Interviewer: The target is a YolD-like family protein from Laceyella, possibly a single domain of it: MGSFMQERQERLREEVQSRKLMRVAPVGREKSDVEWSLKQLGMDCMWEKSETGAHTVSVYGELARQTGRMVVIYDKHYRVSECHAFHPCHVDEIEWVKRS

The starting binder is a nanobody, numbered sequentially along its chain: QVQLVESGGGLVQPGGSLRLSCVASGFTSDDDTINWFRQAPGKEREFVAGVVFLFDTTYYADSVKGRFTVSRDDAKNTVYLQMNSLKPEDTGVYYCKRVDILLREELWGQGTQVTVSS

Co-folded model of the target and the binder:
């Protein structure tokens, strides 16, 4: 009972932290600026797929513990077009390439 | 404009304790980090400890882990560095540094002297 309550509290905290992380990737922000902010938070790109002339999908998280995840979709000019606290369904079929 | 003022430095014997304060005017946001750095005579500034406001997470250089603790009082816009079990090698000028992670703005305080006499 106590273990179940602690696990539930941890999942809720991780969800809140993932949503807070989205603050660094508002629509229109440049990819280099987003990644600079993430570095200040101890986060790095875990996976990325890029389509020539279209868009880039980057997944960010902590290497030691994957607490808080953010999926950012950049347009062809490397500016944020979408940002998600979770892995959105429409990116599940994208082939992932680990960057670090 | 945000300003940072450190205080609480002084002369202390080895094994003693000090609490440093970093008061930041105008910051009210999870977008900030506050880090403590120190500079000994003839050396480069080195990271000591810090806090990431977004996650309320603290982190420490290996040389101070278990001896130093970072805490914060948001009502006073203050970050503290509690320094215990001080050693002569902890001597130096201690600076706080604020980084706004969205605006990519960095600001340094003026520093406060800590001297641990042997």
């Amino acid at each position: 009972m106590g273990s179940f309550m602690q696990e539930r509290q941890e999942r809720l905290r991780e969800e809140v932290q993932s949503r807070k992380l989205m603050r660094v990737a508002p629509v229109g922000r440049e990819k280099s600026d987003v990644e600079w902010s993430l570095k200040q938070l101890g986060m790095d790109c875990m996976w990325e797929k890029s389509e020539t002339g279209a868009h880039t999908v980057s997944v960010y998280g902590e290497l030691a513990r994957q607490t808080g995840r953010m999926v950012v979709i950049y347009d062809k000019h490397y500016r944020v077009s979408e940002c998600h606290a979770f892995h959105p369904c429409h990116v599940d079929e994208i082939e992932w390439v680990k960057r670090s | 404009q945000v300003q940072l003022v450190e205080s609480g430095g002084g002369l202390v014997q080895p094994g003693g304790s000090l609490r440093l304060s970093c008061v930041a005017s105008g910051f009210t946001s999870d977008d900030d980090t506050i880090n403590w750095f120190r500079q000994a005579p003839g050396k480069e500034r080195e990271f000591v400890a810090g806090v990431v406001f977004l996650f309320d997470t603290t982190y420490y250089a290996d040389s101070v882990k278990g001896r130093f603790t970072v805490s914060r009082d948001d009502a006073k816009n203050t970050v503290y560095l509690q320094m215990n079990s001080l050693k002569p090698e902890d001597t130096g000028v201690y600076y706080c540094k604020r980084v706004d992670i969205l605006l990519r703005e960095e600001l340094w305080g003026q520093g406060t002297q800590v001297t641990v006499s042997s």

Where does it sit?

Designer: On a mostly helical surface, including the target's Lys20, Arg23, Val24, Trp36, Gln40 and Leu41. All structures and outcomes here are computed, and none has been checked by experiment. Substitutions are always in the nanobody, and the partners they touch belong to the target. Each trial is compared with the reference, the best design so far.

Interviewer: Take Arg104→Leu, in CDR3. The arginine forms a salt bridge with Asp33 and rests against Trp36.

Designer: It is predicted to be tolerated, ranking about level, so the reference stays. Leucine touches both partners, and its nonpolar contact may offset the lost bridge.

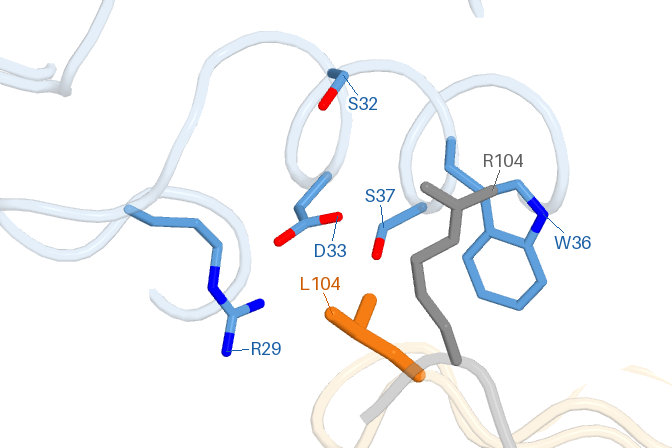
Arg104→Leu near Asp33 and Trp36, with the old side chain gray, the new one orange and target residues blue. Only one of the repeated predictions is pictured each time, with dashes for its possible hydrogen bonds; the discussion ignores those that don't recur across predictions.

Interviewer: What about Val99→Phe, also in CDR3? The valine lies against Trp36.

Designer: Predicted affinity is lower, and no reliable pose emerges. There may be too little room for a ring beside the tryptophan.

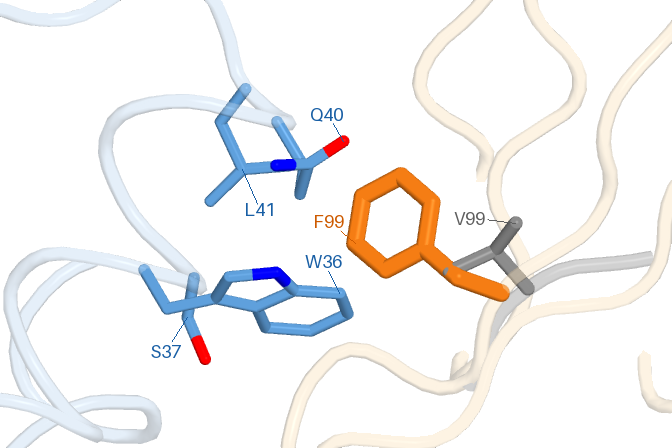
Val99→Phe with target Trp36, Ser37, Gln40 and Leu41.

Interviewer: And Ser29→Pro + Leu54→Phe? The CDR1 serine has no steady partner, while the CDR2 leucine touches Lys20 and Leu41.

Designer: The pair is expected to reduce affinity, and the binder's placement is uncertain. Proline could distort its loop, or phenylalanine could crowd the interface.

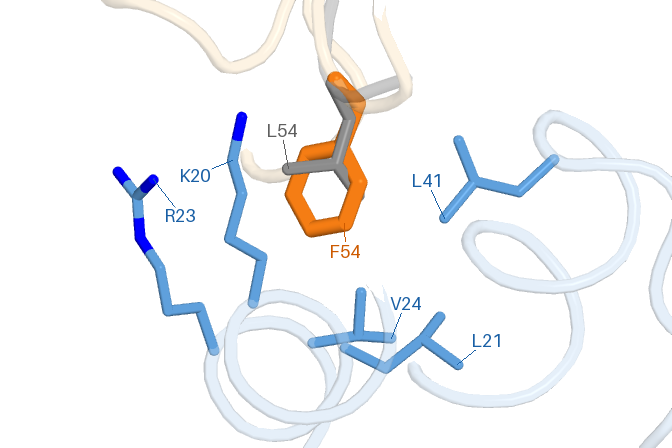
Leu54→Phe with target Lys20, Leu21 and Leu41.

Interviewer: Consider Val52→Ile + Ile101→Val. Val52 in CDR2 grazes Gln40 and Leu41. Ile101 in CDR3 packs against both, and its backbone hydrogen-bonds to Ser37.

Designer: This is predicted to be advantageous and becomes the reference. Ile52 now packs against Leu41, while Val101 keeps the old contacts and nestles closer to Ser37. The nanobody's Phe55 loses Leu41. Shifting one carbon's worth of bulk between loops may improve the fit, though neither substitution can take the credit alone.

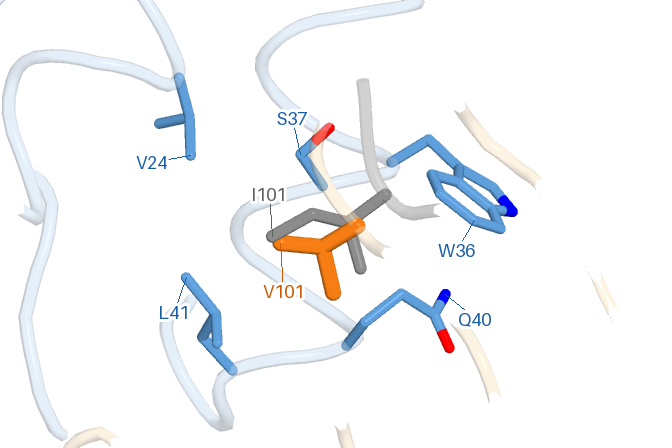
Ile101→Val with target Ser37, Gln40 and Leu41.

Interviewer: How does Tyr59→Lys + Leu102→Lys fare? Tyr59 in CDR2 only brushes Gln40, and Leu102 in CDR3 sits against Arg23 and Val24.

Designer: Predicted affinity is far lower, with no dependable pose. Lys102 would bring positive charge beside an arginine and a nonpolar valine, a plausible cause, but Lys59 may contribute.

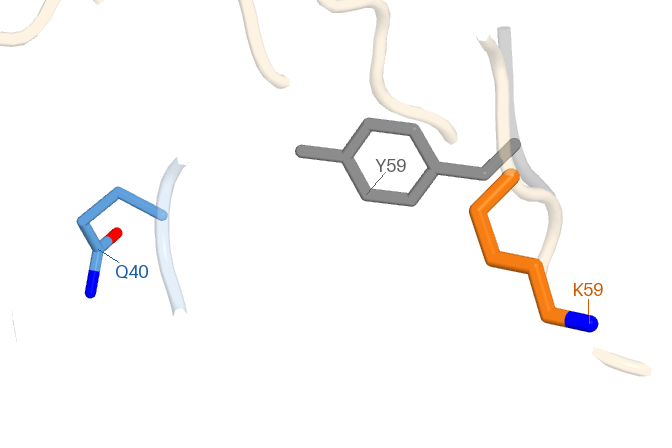
Tyr59→Lys with target Gln40.

Interviewer: Now Leu54→Asn + Arg104→Leu. Leu54 touches Lys20 and Leu21, with a backbone hydrogen bond to Gln17. Arg104 still has Asp33 and Trp36.

Designer: Together they are predicted to be very damaging, and the complex is poorly defined. Since Leu104 is tolerated in the starting design, I suspect asparagine, a polar group replacing nonpolar packing.

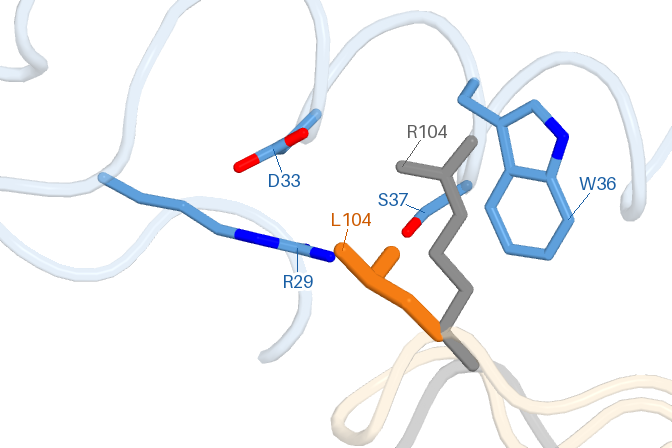
Arg104→Leu with target Arg29, Asp33 and Trp36.

Interviewer: What does Ile52→Phe do? The isoleucine's partner is Leu41.

Designer: It is expected to reduce affinity sharply, leaving no trustworthy pose. Both residues are hydrophobic, so size or shape is the likely problem.

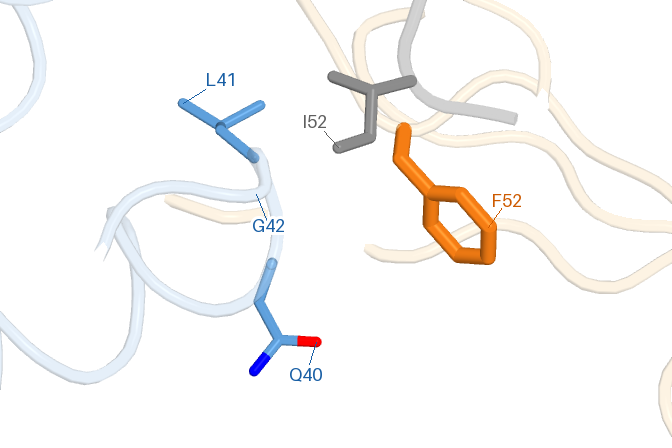
Ile52→Phe with target Gln40, Leu41 and Gly42.

Interviewer: Then Asp30→Arg + Arg104→Trp? Asp30 in CDR1 makes a salt bridge to Lys20, and Arg104 makes its own to Asp33, beside Trp36.

Designer: Predicted affinity falls steeply, and the binder finds no clear placement. Arg30 would face a like charge, and Trp104 may be too bulky. Either could be responsible.

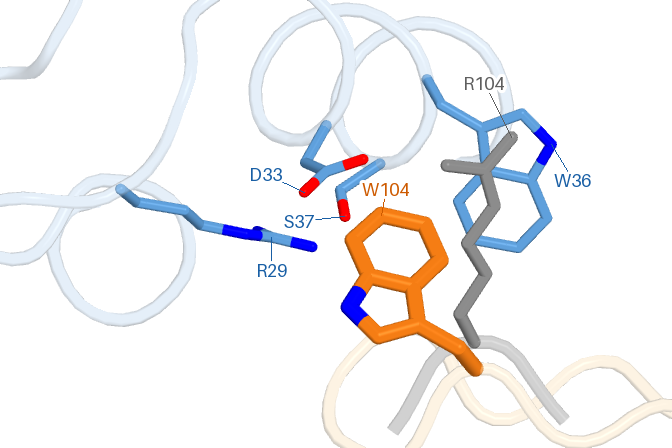
Arg104→Trp with target Arg29, Asp33 and Trp36.

Interviewer: What of Thr33→Ala + Leu102→Tyr? The CDR1 threonine skims Gln40, and the leucine contacts Arg23 and Val24.

Designer: That combination is predicted to be severely damaging, with the pose unresolved. Tyrosine may overfill the leucine's space, although I can't exclude an effect of alanine.

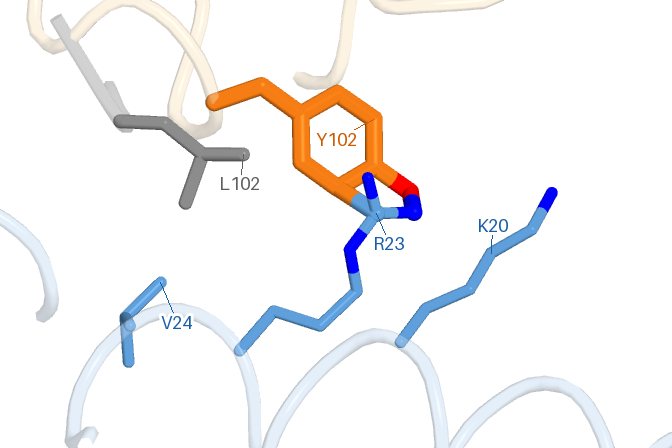
Leu102→Tyr with target Lys20, Arg23 and Val24.

Interviewer: Suppose Arg104→Leu goes alone into the current reference, where arginine again meets Asp33 and Trp36.

Designer: Here predicted affinity is higher, and this is the new reference. Leucine packs against Arg29, Asp33 and Trp36. The nanobody's Val99 also gains Gln40, its Val101 gains Val24 and its Glu106 gains Trp36. CDR3 seems to settle more closely, so a substitution's value can depend on the residues around it. This also points to Asn54 as the trouble in the earlier pair.

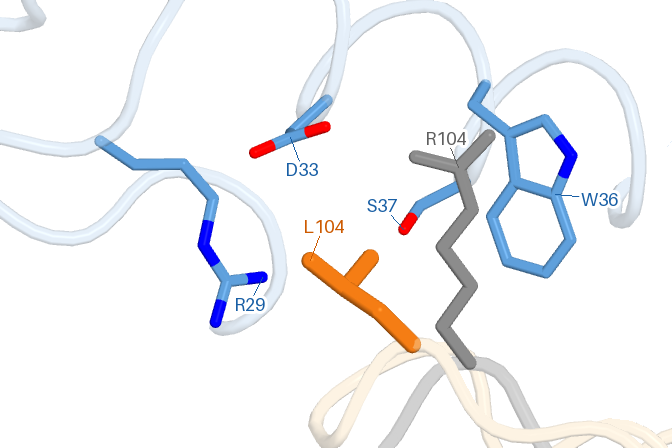
Arg104→Leu with target Arg29, Asp33, Trp36 and Ser37.

Interviewer: How about Phe55→Tyr + Val99→Ser? Phe55 in CDR2 touches Gln17, Met43 and Arg69, and Val99 touches Trp36 and Gln40.

Designer: A large loss of affinity is predicted, without a credible pose. Each adds a hydroxyl that might be costly to bury, but this trial can't separate them.

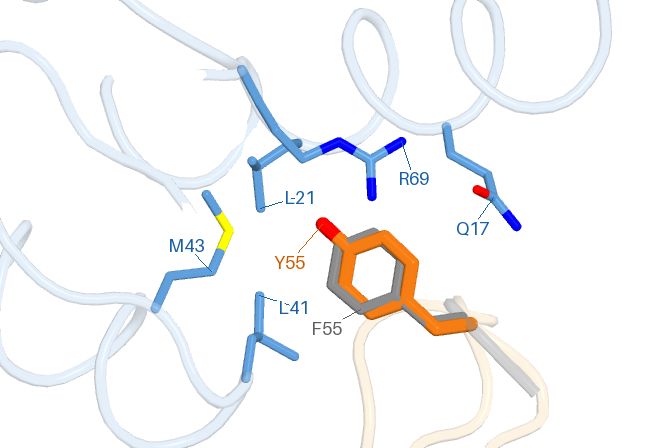
Phe55→Tyr with target Gln17, Met43 and Arg69.

Interviewer: And Asp30→Glu + Leu104→Phe? Asp30 now bridges to Lys20 and Arg23, while Leu104 lies against Arg29, Asp33 and Trp36.

Designer: They are expected to reduce affinity greatly. Glu30 keeps only Lys20, and Phe104 keeps all the leucine's partners. The nanobody's Val101 loses Val24, and its Leu102 loses a backbone hydrogen bond to Arg29. The ring may nudge CDR3 out of place, or the longer acid may fit less well.

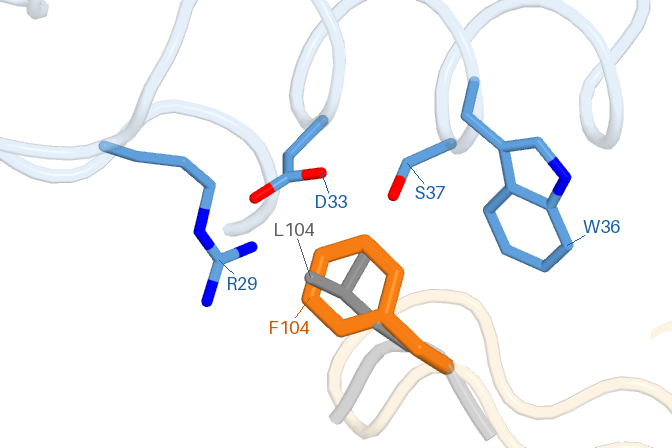
Leu104→Phe with target Arg29, Asp33 and Trp36.

Interviewer: Take Val101→Asn. The valine sits among Val24, Ser37, Gln40 and Leu41, its backbone bonded to Ser37.

Designer: Predicted affinity is much lower, and no convincing pose forms. Asparagine is similar in size, so burying its polar amide near Val24 and Leu41 is probably the cost.

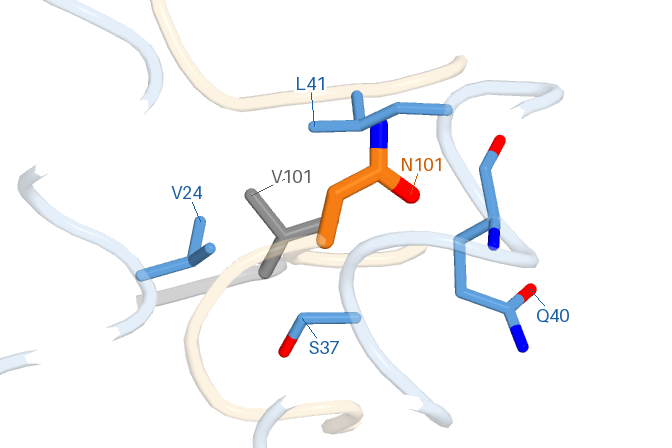
Val101→Asn with target Val24, Ser37, Gln40 and Leu41.

Interviewer: What happens with Leu102→Met? Leucine packs against Arg23 and Val24, and its backbone hydrogen-bonds to Arg29.

Designer: It is predicted to be damaging. Methionine keeps all those interactions, though the nanobody's Phe55 loses Arg69. The contacts explain little here; perhaps a branched, less flexible side chain fits better.

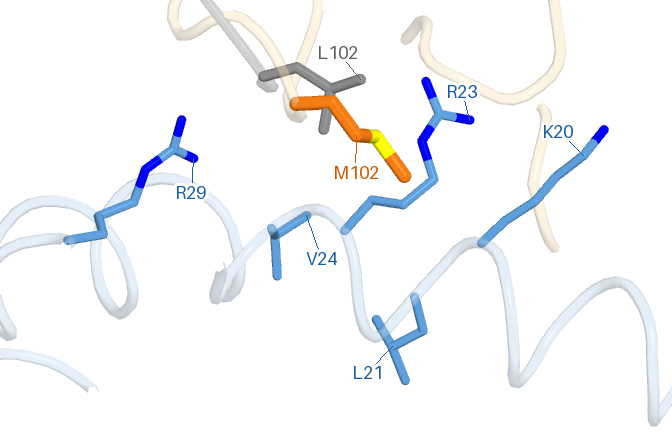
Leu102→Met with target Arg23, Val24 and Arg29.

Interviewer: And Asp31→Tyr, in CDR1? The aspartate forms a salt bridge with Arg23.

Designer: This is expected to enhance affinity, and it is carried forward. Tyrosine packs against Lys20, Arg23 and Val24 and hydrogen-bonds to the backbone of Lys20, although the nanobody's Val101 loses Val24. Lysine and arginine have long nonpolar stems, and covering them with a ring may be worth more than an exposed charge pair.

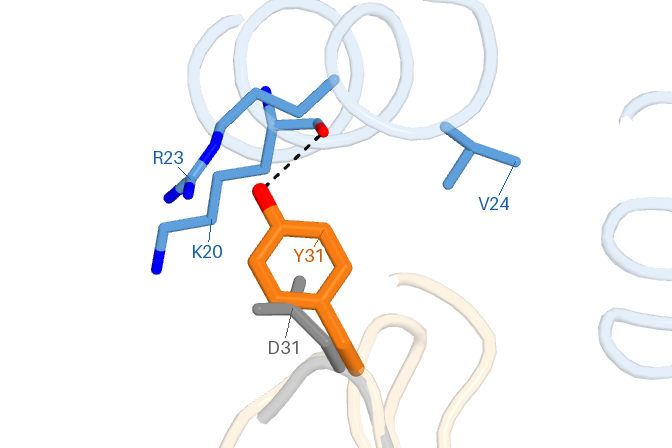
Asp31→Tyr with target Lys20, Arg23 and Val24.

Interviewer: Consider Thr33→Val + Val99→Ser. Thr33 lightly touches Gln40 and Leu41, and Val99 rests on Trp36 and Gln40.

Designer: Predicted affinity is higher, making this the reference. Val33 packs against Gln40, and Ser99 keeps Trp36. Elsewhere in the nanobody, Leu54 gains Leu41 and Val101 regains Val24, while Phe55 loses Met43 and Arg69. The two may be redistributing packing around Gln40. Serine evidently can fit at 99, which casts suspicion on Tyr55 earlier, though the background differs.

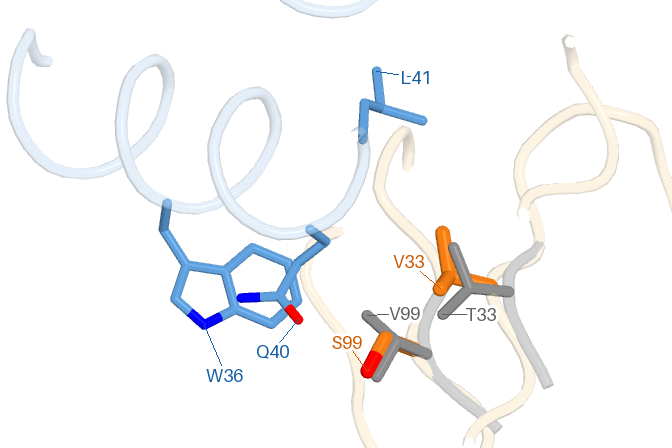
Thr33→Val + Val99→Ser with target Trp36, Gln40 and Leu41.

Interviewer: What about Leu102→Asn? The leucine touches Arg23 and keeps its backbone bond to Arg29.

Designer: It is predicted to be highly damaging. The pose shifts, and Asn102 has no steady partner. The nanobody's Asp30 stops packing against Lys20, and its Leu54 loses the bond to Gln17. Leucine's nonpolar bulk probably helps hold the whole arrangement.

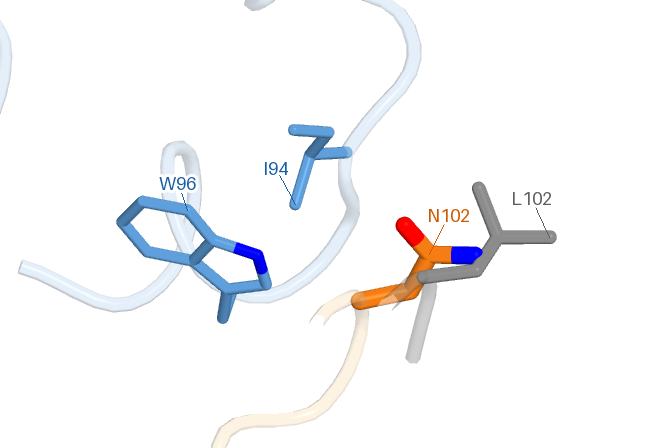
Leu102→Asn with target Ile94 and Trp96.

Interviewer: Then Phe55→Leu + Leu104→Arg? Phe55 now touches just Gln17, and Leu104 has Arg29, Asp33 and Trp36.

Designer: Predicted affinity drops a long way. Leu55 contacts Gln17 and Leu21, with a backbone bond to Gln17. Arg104 restores the Asp33 bridge and keeps Trp36, but loses Arg29. In CDR1, Asp30 and Tyr31 trade their polar bonds with Lys20 for ones with Arg23. Undoing the favorable Leu104 probably contributes, and losing the ring may too.

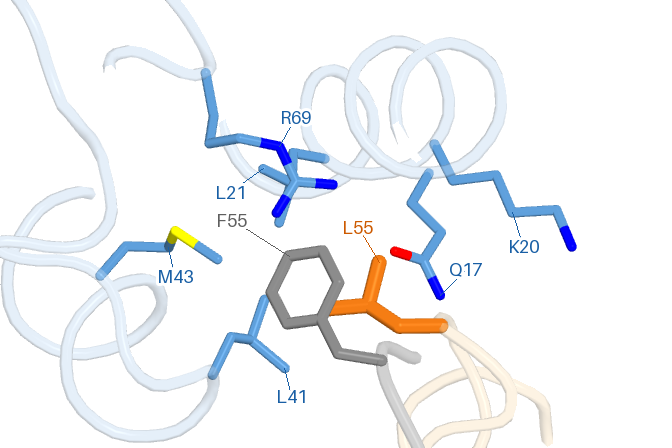
Phe55→Leu with target Gln17, Lys20 and Leu21.

Interviewer: And Tyr31→Gln + Leu104→Glu? Tyr31 covers Lys20, Arg23 and Val24 and bonds to the Lys20 backbone. Leu104 meets Arg29, Asp33 and Trp36.

Designer: These are expected to reduce affinity markedly, and the pose is indeterminate. Glutamine lacks the ring's broad surface, and glutamate could be repelled by Asp33. Their shares are unknown.

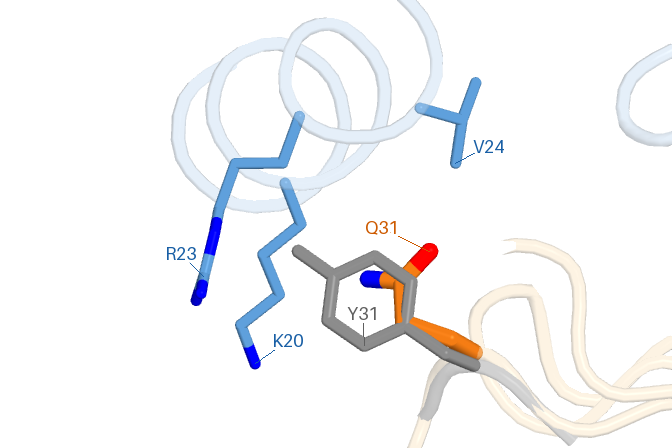
Tyr31→Gln with target Lys20, Arg23 and Val24.

Interviewer: Which design comes out best?

Designer: The one carrying Asp31→Tyr + Thr33→Val + Val52→Ile + Val99→Ser + Ile101→Val + Arg104→Leu. Its predicted affinity is far higher than the starting design's, and its interface is modelled with confidence.

Its sequence is: QVQLVESGGGLVQPGGSLRLSCVASGFTSDYDVINWFRQAPGKEREFVAGVIFLFDTTYYADSVKGRFTVSRDDAKNTVYLQMNSLKPEDTGVYYCKRSDVLLLEELWGQGTQVTVSS

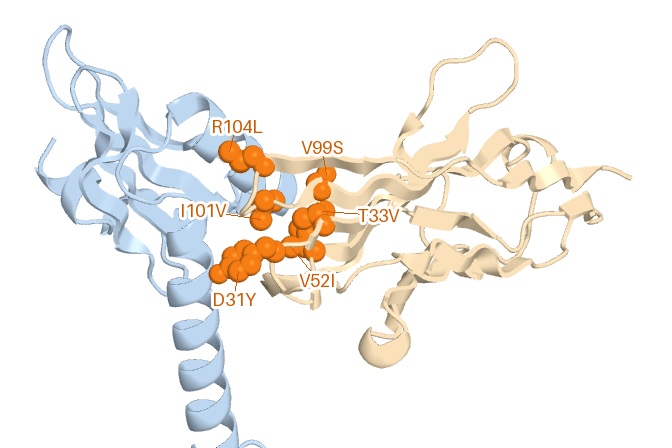
The final complex, target pale blue and binder pale orange, with side chains that differ from the start as orange spheres.

Interviewer: So what does this target want from a binder?

Designer: The predictions favor compact nonpolar side chains in CDR3: valine at 101 among the target's Val24, Ser37, Gln40 and Leu41, leucine at 102 by Arg23, and leucine at 104 against Arg29, Asp33 and Trp36. Backbone hydrogen bonds from binder positions 54, 101 and 102 support that packing.

In CDR1 they favor tyrosine at 31 across the target's Lys20, Arg23 and Val24, with Asp30 retained beside Lys20. With evidence mostly from paired substitutions, they also favor the binder's Ile52 and Leu54 against Leu41, Phe55 against Gln17, Val33 against Gln40, and a small residue at 99 beside Trp36.

They argue against phenylalanine at 52 or 99, asparagine at 101 or 102, and even methionine at 102. Larger rings at 54, 102 and 104 and a polar residue at 54 are suspect too. Although the site carries many charges, a salt bridge is not automatically worth keeping: at 31 and 104, well-fitted packing is predicted to serve better.